A protein surface that mixes acidic loops with exposed hydrocarbon sets a binder two chemical tasks: to cover the nonpolar side chains, and to give the polar groups partners in place of the water they lose. The target here, an HPt domain-containing protein from Campylobacterota, offered such a site, and the binder was a 121-residue nanobody. Every structure and outcome below came from comparing computer predictions, and none was measured.

Target sequence: MKKIIRETEAIAYEHLKAFGFPEEQITPLVDRAKKDLQANLTKLEILLHEDTISIDEINNVLHALKGLLFNLGNHALAEKLNEIRSHLESDVALKEISQILFDET

Starting nanobody: QVQLVESGGGLVQAGGSLRLSCTASGYTSSIFRMAWYRQAPGKERELVAAILPGGSTKYADSVKGRFTISRDNTKNTVSLQMDSLKPEDTAVYYCNAQVLIGRGGEQINFWGQGTQVTVSS

The predicted pose of the binder on its target:
Amino acid sequence: MKKIIRETEAIAYEHLKAFGFPEEQITPLVDRAKKDLQANLTKLEILLHEDTISIDEINNVLHALKGLLFNLGNHALAEKLNEIRSHLESDVALKEISQILFDET
Amino acid sequence: QVQLVESGGGLVQAGGSLRLSCTASGYTSSIFRMAWYRQAPGKERELVAAILPGGSTKYADSVKGRFTISRDNTKNTVSLQMDSLKPEDTAVYYCNAQVLIGRGGEQINFWGQGTQVTVSS
């Protein structure tokens, strides 16, 4: 499991609890959000492995990931992704994405 | 300018193992994807395995579970551990480095000279 999914799951439980969600609703919400995170990370991974990298498609996936992370309470990573999006045409931005989002440790 | 130097090819019996290595020099700070391709006589060059700076990997279906790509970003070295080799794996193996030039995903590909892998029955 990717590190960012594991970390976001822990944050999301605390975030939703503090927001006042009933505990019986937290697990289903977090489970759906994890599936959405994984789907977007898989799409991003495919895009980054293509012979020709599409900056526009990557930006769209990063936008979706940012929204999901923000709503789950992982504001630090959401803000980091938004910063990366501002420099997306640079080789540094693509390396950062690859190093941050696909770490499985 | 990126130069790629491959090593580790040779002759091996079916079921055996080889480890290919490739070291990049030159403008290595801009290297994004590193990969191994192969080309058998009469066939098109095909991707075998690729690896991104963060360790994300991609494999051809024909080598999944038998080959492992790994990368040392500090030394700009990519390796391909090839286990359970089959005669069908016989090919020239090429190291590839994709360099991003900082223009919205524009890229230049660099290639090694290739190293022969021969798997006998």

Numbering runs sequentially along each chain, without an antibody scheme. Mutations always belong to the binder, and each candidate was built on and compared with the current lead, initially the starting nanobody.

The first candidate combined Ser29Phe in CDR1 with Gly104Ala in CDR3. The backbone of Ser29 had hydrogen-bonded to target Lys95, while Gly104 grazed target Ile53, Ile55 and Glu89. It ranked far lower and had no reliable predicted pose. Both mutations added bulk, and either might have crowded its surroundings.

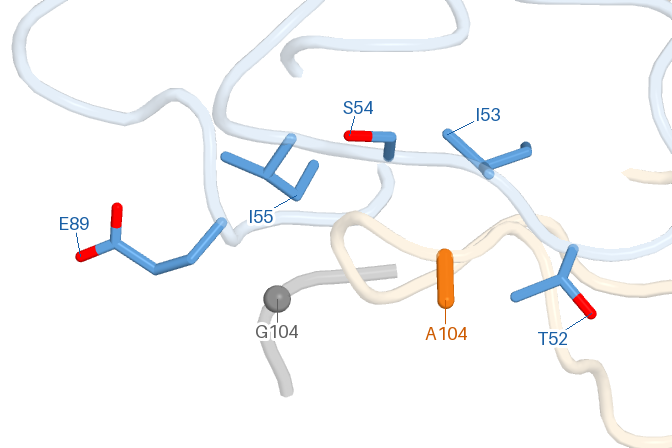
Gly104Ala laid onto the earlier pose near target Ile53, Ile55 and Glu89, with old side chains gray, new ones orange and target residues blue. Throughout, dashed lines are the polar contacts of just the one model drawn; only those that persist from model to model count as bonds in the text.

Arg33Gly, Pro53Thr, Lys58Leu and Leu100Asn came next. Arg33 had formed a salt bridge with target Asp51, and Pro53 skimmed target Lys95, Ser98 and Gln99. Lys58 lay against target His49, and Leu100 against target Asp91 and Leu94. The set was computed to be highly unfavorable, leaving the binder's placement uncertain. Losing a charge pair and a nonpolar contact together may have been too costly.

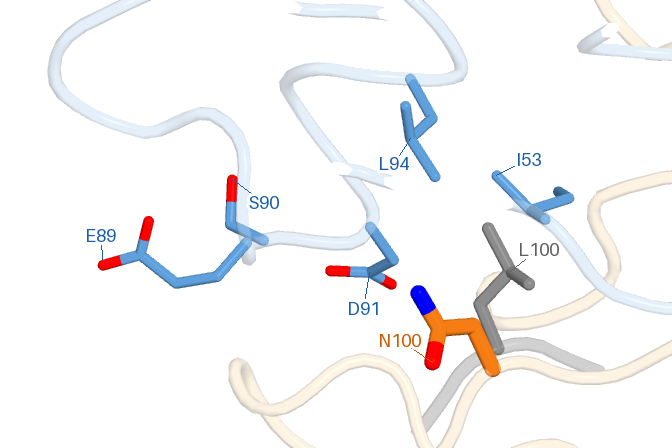
Leu100Asn on the earlier pose, near target Asp91 and Leu94.

Ser29Tyr changed the residue whose backbone bonded to target Lys95, and Gly102Leu replaced a glycine just within reach of target Glu89. This candidate ranked far below the lead, without a dependable pose. An aromatic ring at position 29 was a possible cause, though again it came with a glycine replacement.

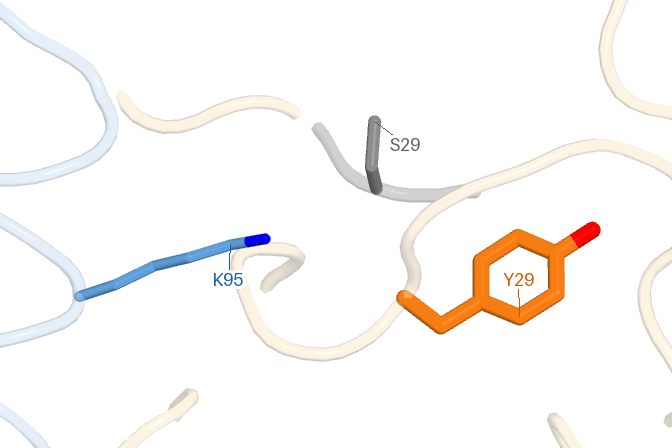
Ser29Tyr on the earlier pose, beside target Lys95.

Ile101Thr and Ile108Glu made two CDR3 positions more polar, and neither isoleucine had steadily touched the target. The pair ranked higher and became the current lead. The new residues made no steady contact either, but Arg33 gained a hydrogen bond to the backbone of target His49, Pro53 settled against target Gln99, and Gln98 bonded to target Asp51. The effect was presumably indirect, perhaps through the shape of the loop.

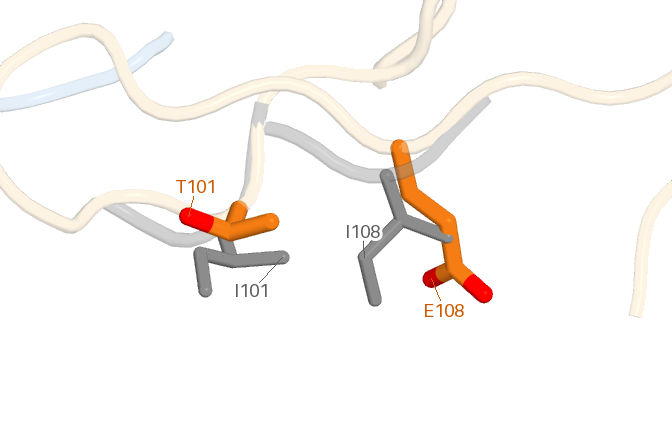
Ile101Thr and Ile108Glu, with no target residue close enough to draw.

Arg33Ser shortened the side chain that reached target Asp51 and the His49 backbone, while Lys58Arg altered the one resting on His49. Together they were computed to be strongly unfavorable, and no trustworthy pose emerged. Since lysine to arginine keeps the charge, the removal of Arg33 was the likelier cause.

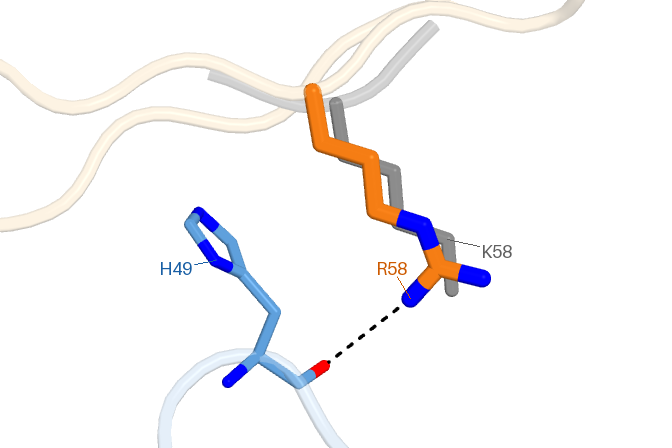
Lys58Arg beside target His49.

Another candidate carried Ala50Leu, Gly54Ser and Ser56Pro in CDR2, plus Leu100Phe. Ala50 had brushed target His49, and Gly54 target Ser98, Gln99 and Phe102. Ser56 hydrogen-bonded to target Glu45 and His49 and lay against Phe102, while Leu100 covered target Asp91 and Leu94. It ranked much lower, with its position unresolved. Proline lacks serine's hydroxyl and restricts the backbone, one plausible problem among several.

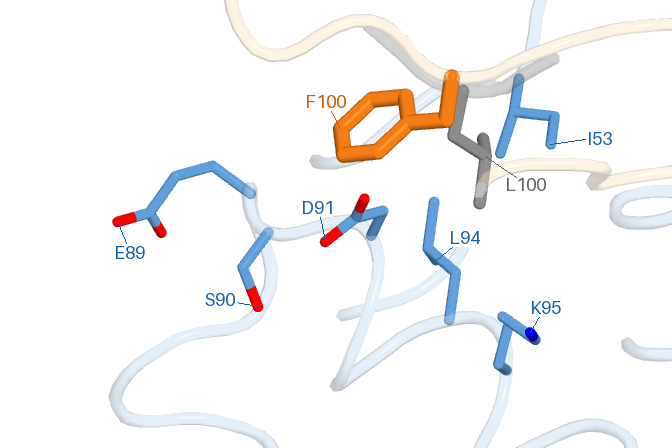
Leu100Phe on the earlier pose, near target Ile53, Asp91 and Leu94.

Phe32Ser removed a ring nestled among target Leu48, Ile53, Leu94, Lys95 and Ser98, and Gln107Arg replaced a residue bonded to the backbone of target Asp51. The computed effect was severely unfavorable, and the binder could not be placed reliably. Serine probably left the nonpolar patch uncovered, although the arginine may have contributed.

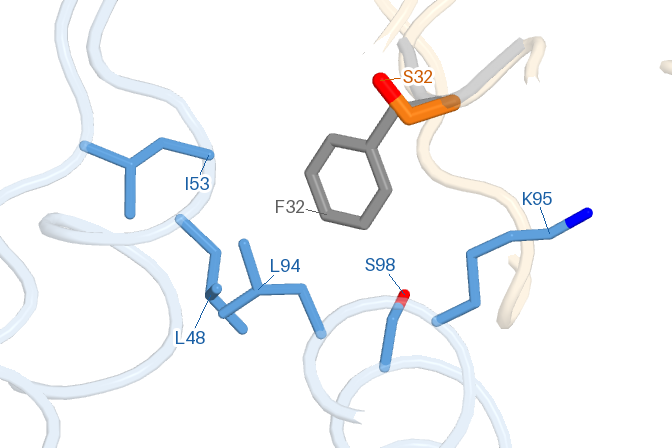
Phe32Ser on the earlier pose, among target Leu48, Ile53, Leu94 and Lys95.

Gln98Arg, Val99Thr, Gln107Val and Glu108Ile all fell in CDR3. Gln98 had bonded to target Asp51 and Gln107 to its backbone, whereas the other two had no steady partner. The candidate ranked about level with the lead, which was kept. Arg98 formed a salt bridge with Asp51 and a hydrogen bond to the target Glu50 backbone. However, Val107 made only glancing contact, Arg33 lost its salt bridge, and Ser30 lost its bond to target Asp91, so gains and losses may have cancelled.

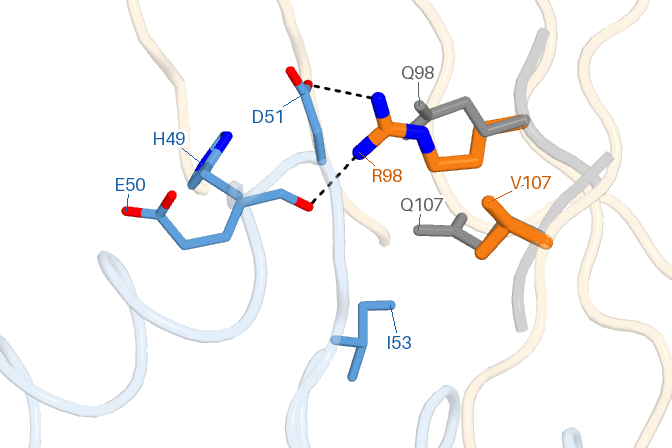
Gln98Arg and Gln107Val near target Glu50, Asp51 and Ile53.

Ser30Asp, Gly54Ile, Leu100Tyr and Gly104Ala were then tried together. Ser30 had bonded to target Asp91, Gly54 skirted target Ser98, Gln99 and Phe102, and Leu100 rested on target Asp91 and Leu94. Gly104 now shared a backbone hydrogen bond with target Glu89. This combination ranked far lower and yielded no convincing pose. Aspartate facing Asp91 could have been repelled, and the larger side chains may not have fitted.

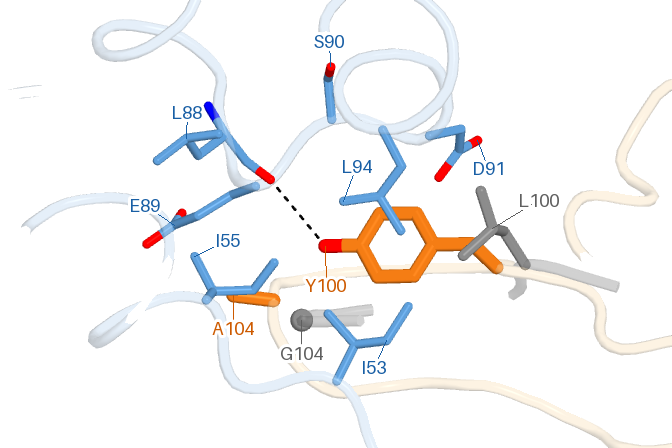
Leu100Tyr and Gly104Ala near target Glu89, Asp91 and Leu94.

Arg33Tyr exchanged the partner of target His49 and Asp51 for a neutral ring, and Gly104Thr added a branched side chain where the backbone met target Glu89. The pair was computed to be very unfavorable, with no settled pose. Tyrosine cannot form a salt bridge, and threonine may have resisted a backbone shape open to glycine.

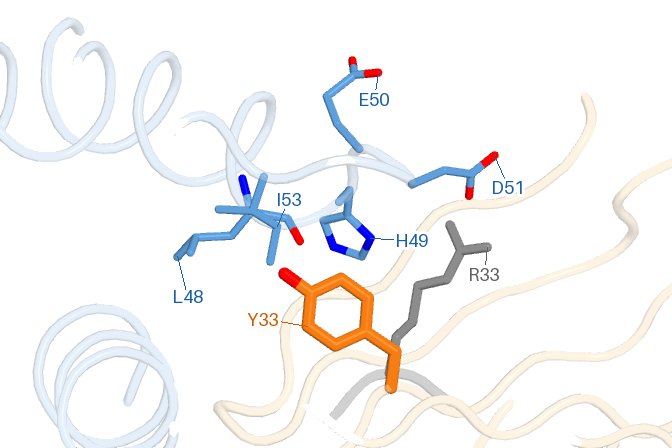
Arg33Tyr on the earlier pose, near target His49 and Asp51.

In the next candidate, Ser30Pro and Leu100Ser changed two residues touching target Asp91, the leucine also touching Leu94. Pro53Asp replaced a residue lying on target Ser98 and Gln99, with a backbone bond to Ser98, and Gly102Arg one that grazed target Glu89 and Asp91. It ranked well below the lead, and its pose was uncertain. The loss of a hydroxyl and two nonpolar surfaces offered a possible explanation.

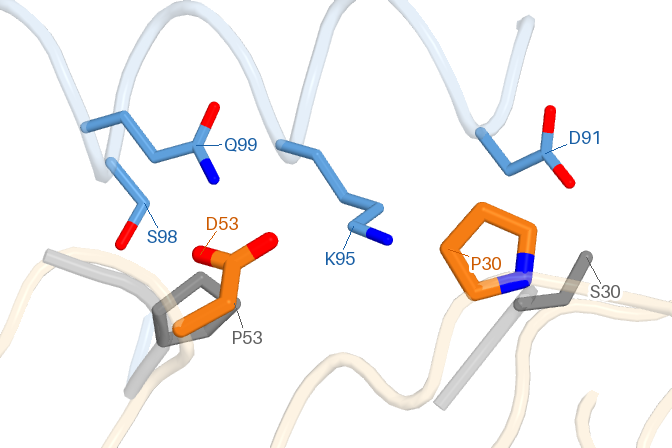
Pro53Asp and Ser30Pro on the earlier pose, near target Asp91, Ser98 and Gln99.

Val99Ile, Gly104Arg, Gly105Val and Gln107Val again concerned CDR3. Val99 had no steady contact, Gly104 and Gln107 bonded to the backbones of target Glu89 and Asp51 respectively, and Gly105 skimmed target Ile53, Ile55, Glu89 and Leu94. The outcome was computed to be heavily unfavorable. Val105 now pressed on Ile55, Glu89 and Leu94, and Val107 on Ile53, but both backbone bonds vanished, as did the bond from Gln98 to Asp51. Extra packing apparently did not repay those losses.

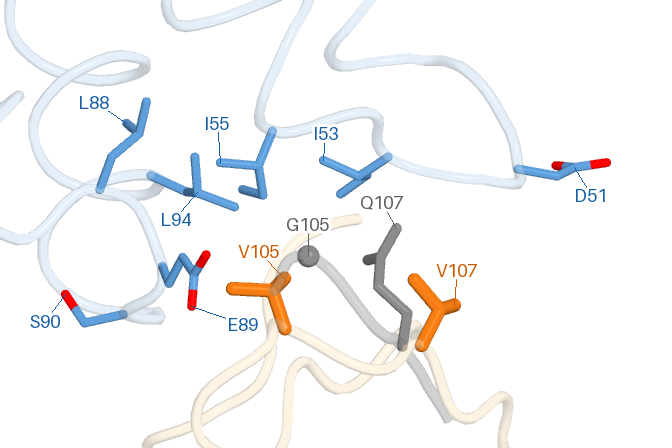
Gly105Val and Gln107Val near target Ile53, Ile55, Glu89 and Leu94.

Ser30Asn and Gln98Arg changed the hydrogen-bond partners of target Asp91 and Asp51 respectively. With them came Gly102Lys and Arg103Ser, at positions that lightly touched target Glu89 and, for Gly102, Asp91. This candidate ranked higher, and all four mutations were carried forward. Asn30 kept the bond to Asp91, Lys102 lay against that residue, and Arg98 formed a salt bridge with Asp51. Arg33 lost its bonds to the target, as did Gln107. Positive charge probably suited these acidic loops, though Gln98Arg had earlier appeared in a neutral set and could not take sole credit.

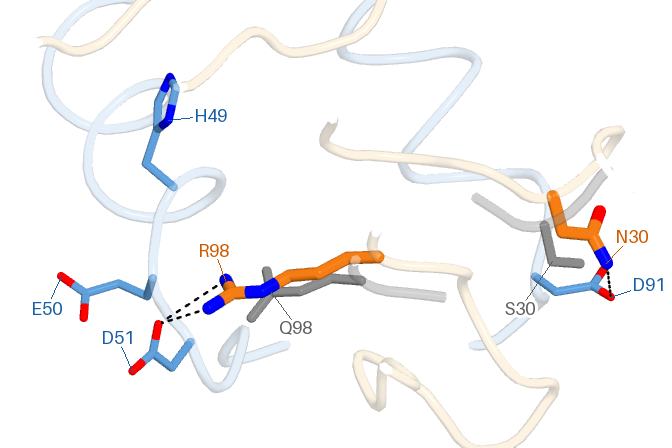
Gln98Arg and Ser30Asn near target Asp51 and Asp91.

Phe32Asp, Leu52Ile, Pro53Trp and Arg98Asn followed. Phe32 had covered target Leu48, Ile53 and Leu94, Leu52 touched target Leu48 and His49, Pro53 lay along target Lys95, Ser98 and Gln99, and Arg98 paired with target Asp51. The result ranked far lower, with no credible pose. Placing a carboxylate in a nonpolar patch was likely costly, as was giving up the salt bridge.

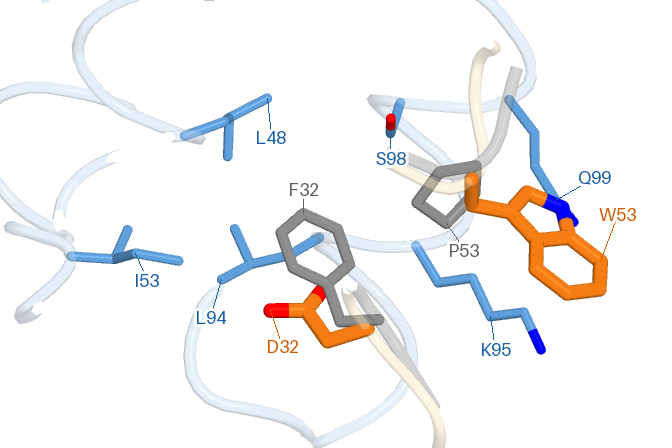
Phe32Asp and Pro53Trp on the earlier pose, near target Leu48, Leu94 and Gln99.

Phe32Tyr added a hydroxyl to the ring among target Leu48, Ile53, Leu94, Lys95 and Ser98, while Leu100Phe enlarged the residue on target Asp91 and Leu94. These mutations were computed to be strongly unfavorable. Both rings now touched only Ile53 and Leu94. Arg98 and Gln107 gained bonds to the target backbone, but Asn30 and Lys102 lost their hold on Asp91, and Pro53 its bond to Ser98. The two rings may have competed for one patch and shifted the binder.

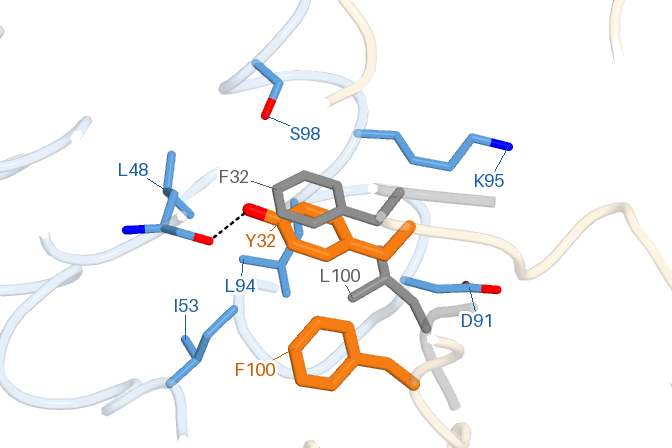
Phe32Tyr and Leu100Phe near target Leu48, Ile53 and Leu94.

Phe32Leu put a smaller hydrocarbon on that same patch, alongside Arg33Ser, Lys102Gly and Gln107Thr. Lys102 had rested on target Asp91, while Arg33 only brushed target His49, and Gln107 target Glu50, Asp51 and Ile53. The candidate ranked much lower and lacked a reliable pose. Leucine may have filled the space poorly, but the loss of two positive charges could also have mattered.

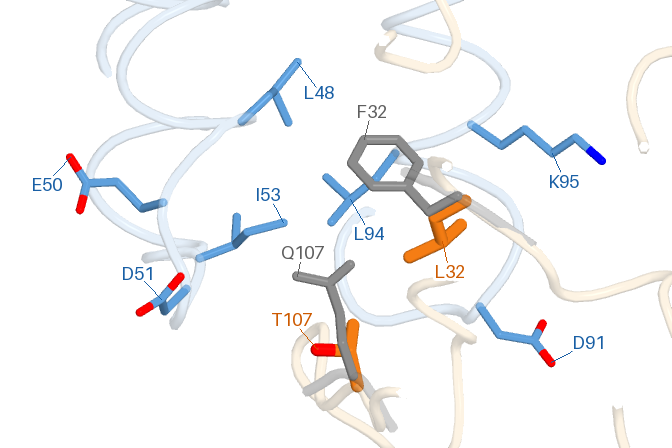
Phe32Leu and Gln107Thr on the earlier pose, near target Asp51, Ile53 and Leu94.

Ser29Asn and Lys58Arg altered the residues meeting target Lys95 and His49 respectively. They were joined by Glu106Val, at a position without steady contact, and Gln107Thr, at one grazing target Glu50, Asp51 and Ile53. The set was computed to be favorable and became the current lead. Asn29 and Arg58 kept their predecessors' contacts, Thr107 just reached Ile53, and Asn30 gained a bond to the backbone of target Asp91. Removing a negative charge near an acidic site may have helped, but the contacts singled out no mutation.

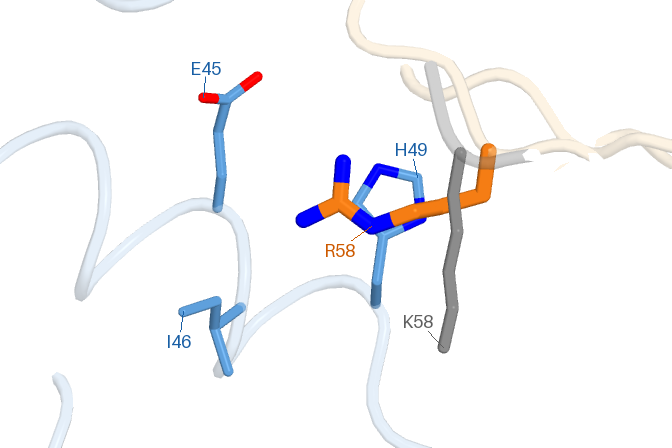
Lys58Arg near target Glu45, Ile46 and His49.

Asn30Ser and Arg58Lys restored starting residues at positions touching target Asp91 and His49 respectively. Thr101Arg changed a residue skimming target Glu89, Ser90 and Asp91, and Thr107Val one skimming target Ile53. This candidate ranked far lower. Lys58 still lay on His49 and Arg101 made only light contact, but Ser30 and Val107 had no steady partner, and Gly104 lost its bond to target Glu89. A looser grip on the Glu89 to Asp91 loop was a plausible cause.

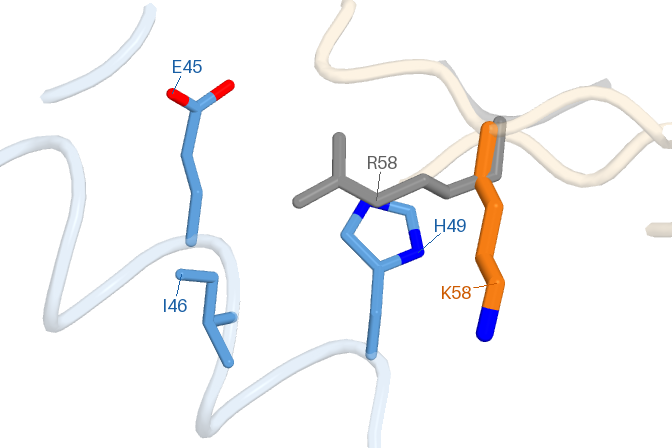
Arg58Lys near target Glu45, Ile46 and His49.

The best design overall therefore carried Ser29Asn, Ser30Asn, Lys58Arg, Gln98Arg, Ile101Thr, Gly102Lys, Arg103Ser, Glu106Val, Gln107Thr and Ile108Glu. It ranked far higher than the start, and its interface was predicted with confidence.

Final nanobody: QVQLVESGGGLVQAGGSLRLSCTASGYTNNIFRMAWYRQAPGKERELVAAILPGGSTRYADSVKGRFTISRDNTKNTVSLQMDSLKPEDTAVYYCNARVLTKSGGVTENFWGQGTQVTVSS

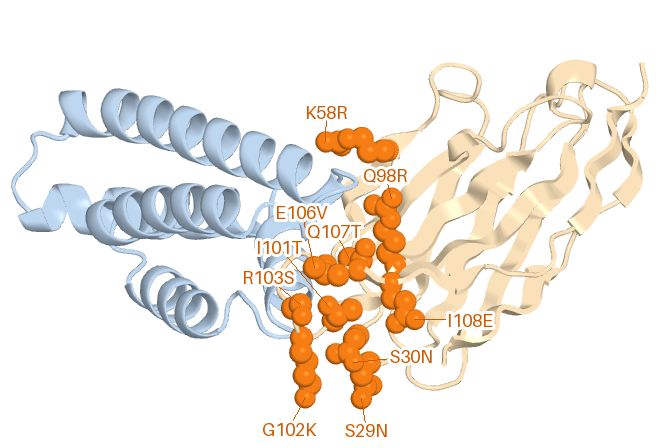
The final complex, with the target pale blue, the binder pale orange and side chains that differ from the start as orange spheres.

The predictions favored a closely fitted nonpolar center: Phe32 on target Leu48, Ile53, Leu94 and Lys95, flanked by Leu52 on Leu48 and His49, Leu100 on Leu94, and Pro53 along Lys95, Ser98 and Gln99. Around it, they favored positive side chains, with Arg98 at target Asp51, Lys102 at target Asp91 and Arg58 at target His49. Small polar residues completed the rim, with Asn30 bonded to the target Asp91 backbone and Ser56 to target Glu45 and His49. Binder backbone bonds ran from Asn29 to target Lys95 and from Gly104 to target Glu89.

Because mutations always came in groups, the warnings are inferences. The predictions argued against replacing Phe32, Leu100 or Gly104, placing aromatic rings at position 29, or setting an acid opposite target Asp91. They also favored keeping Arg33, even after its direct contacts had faded.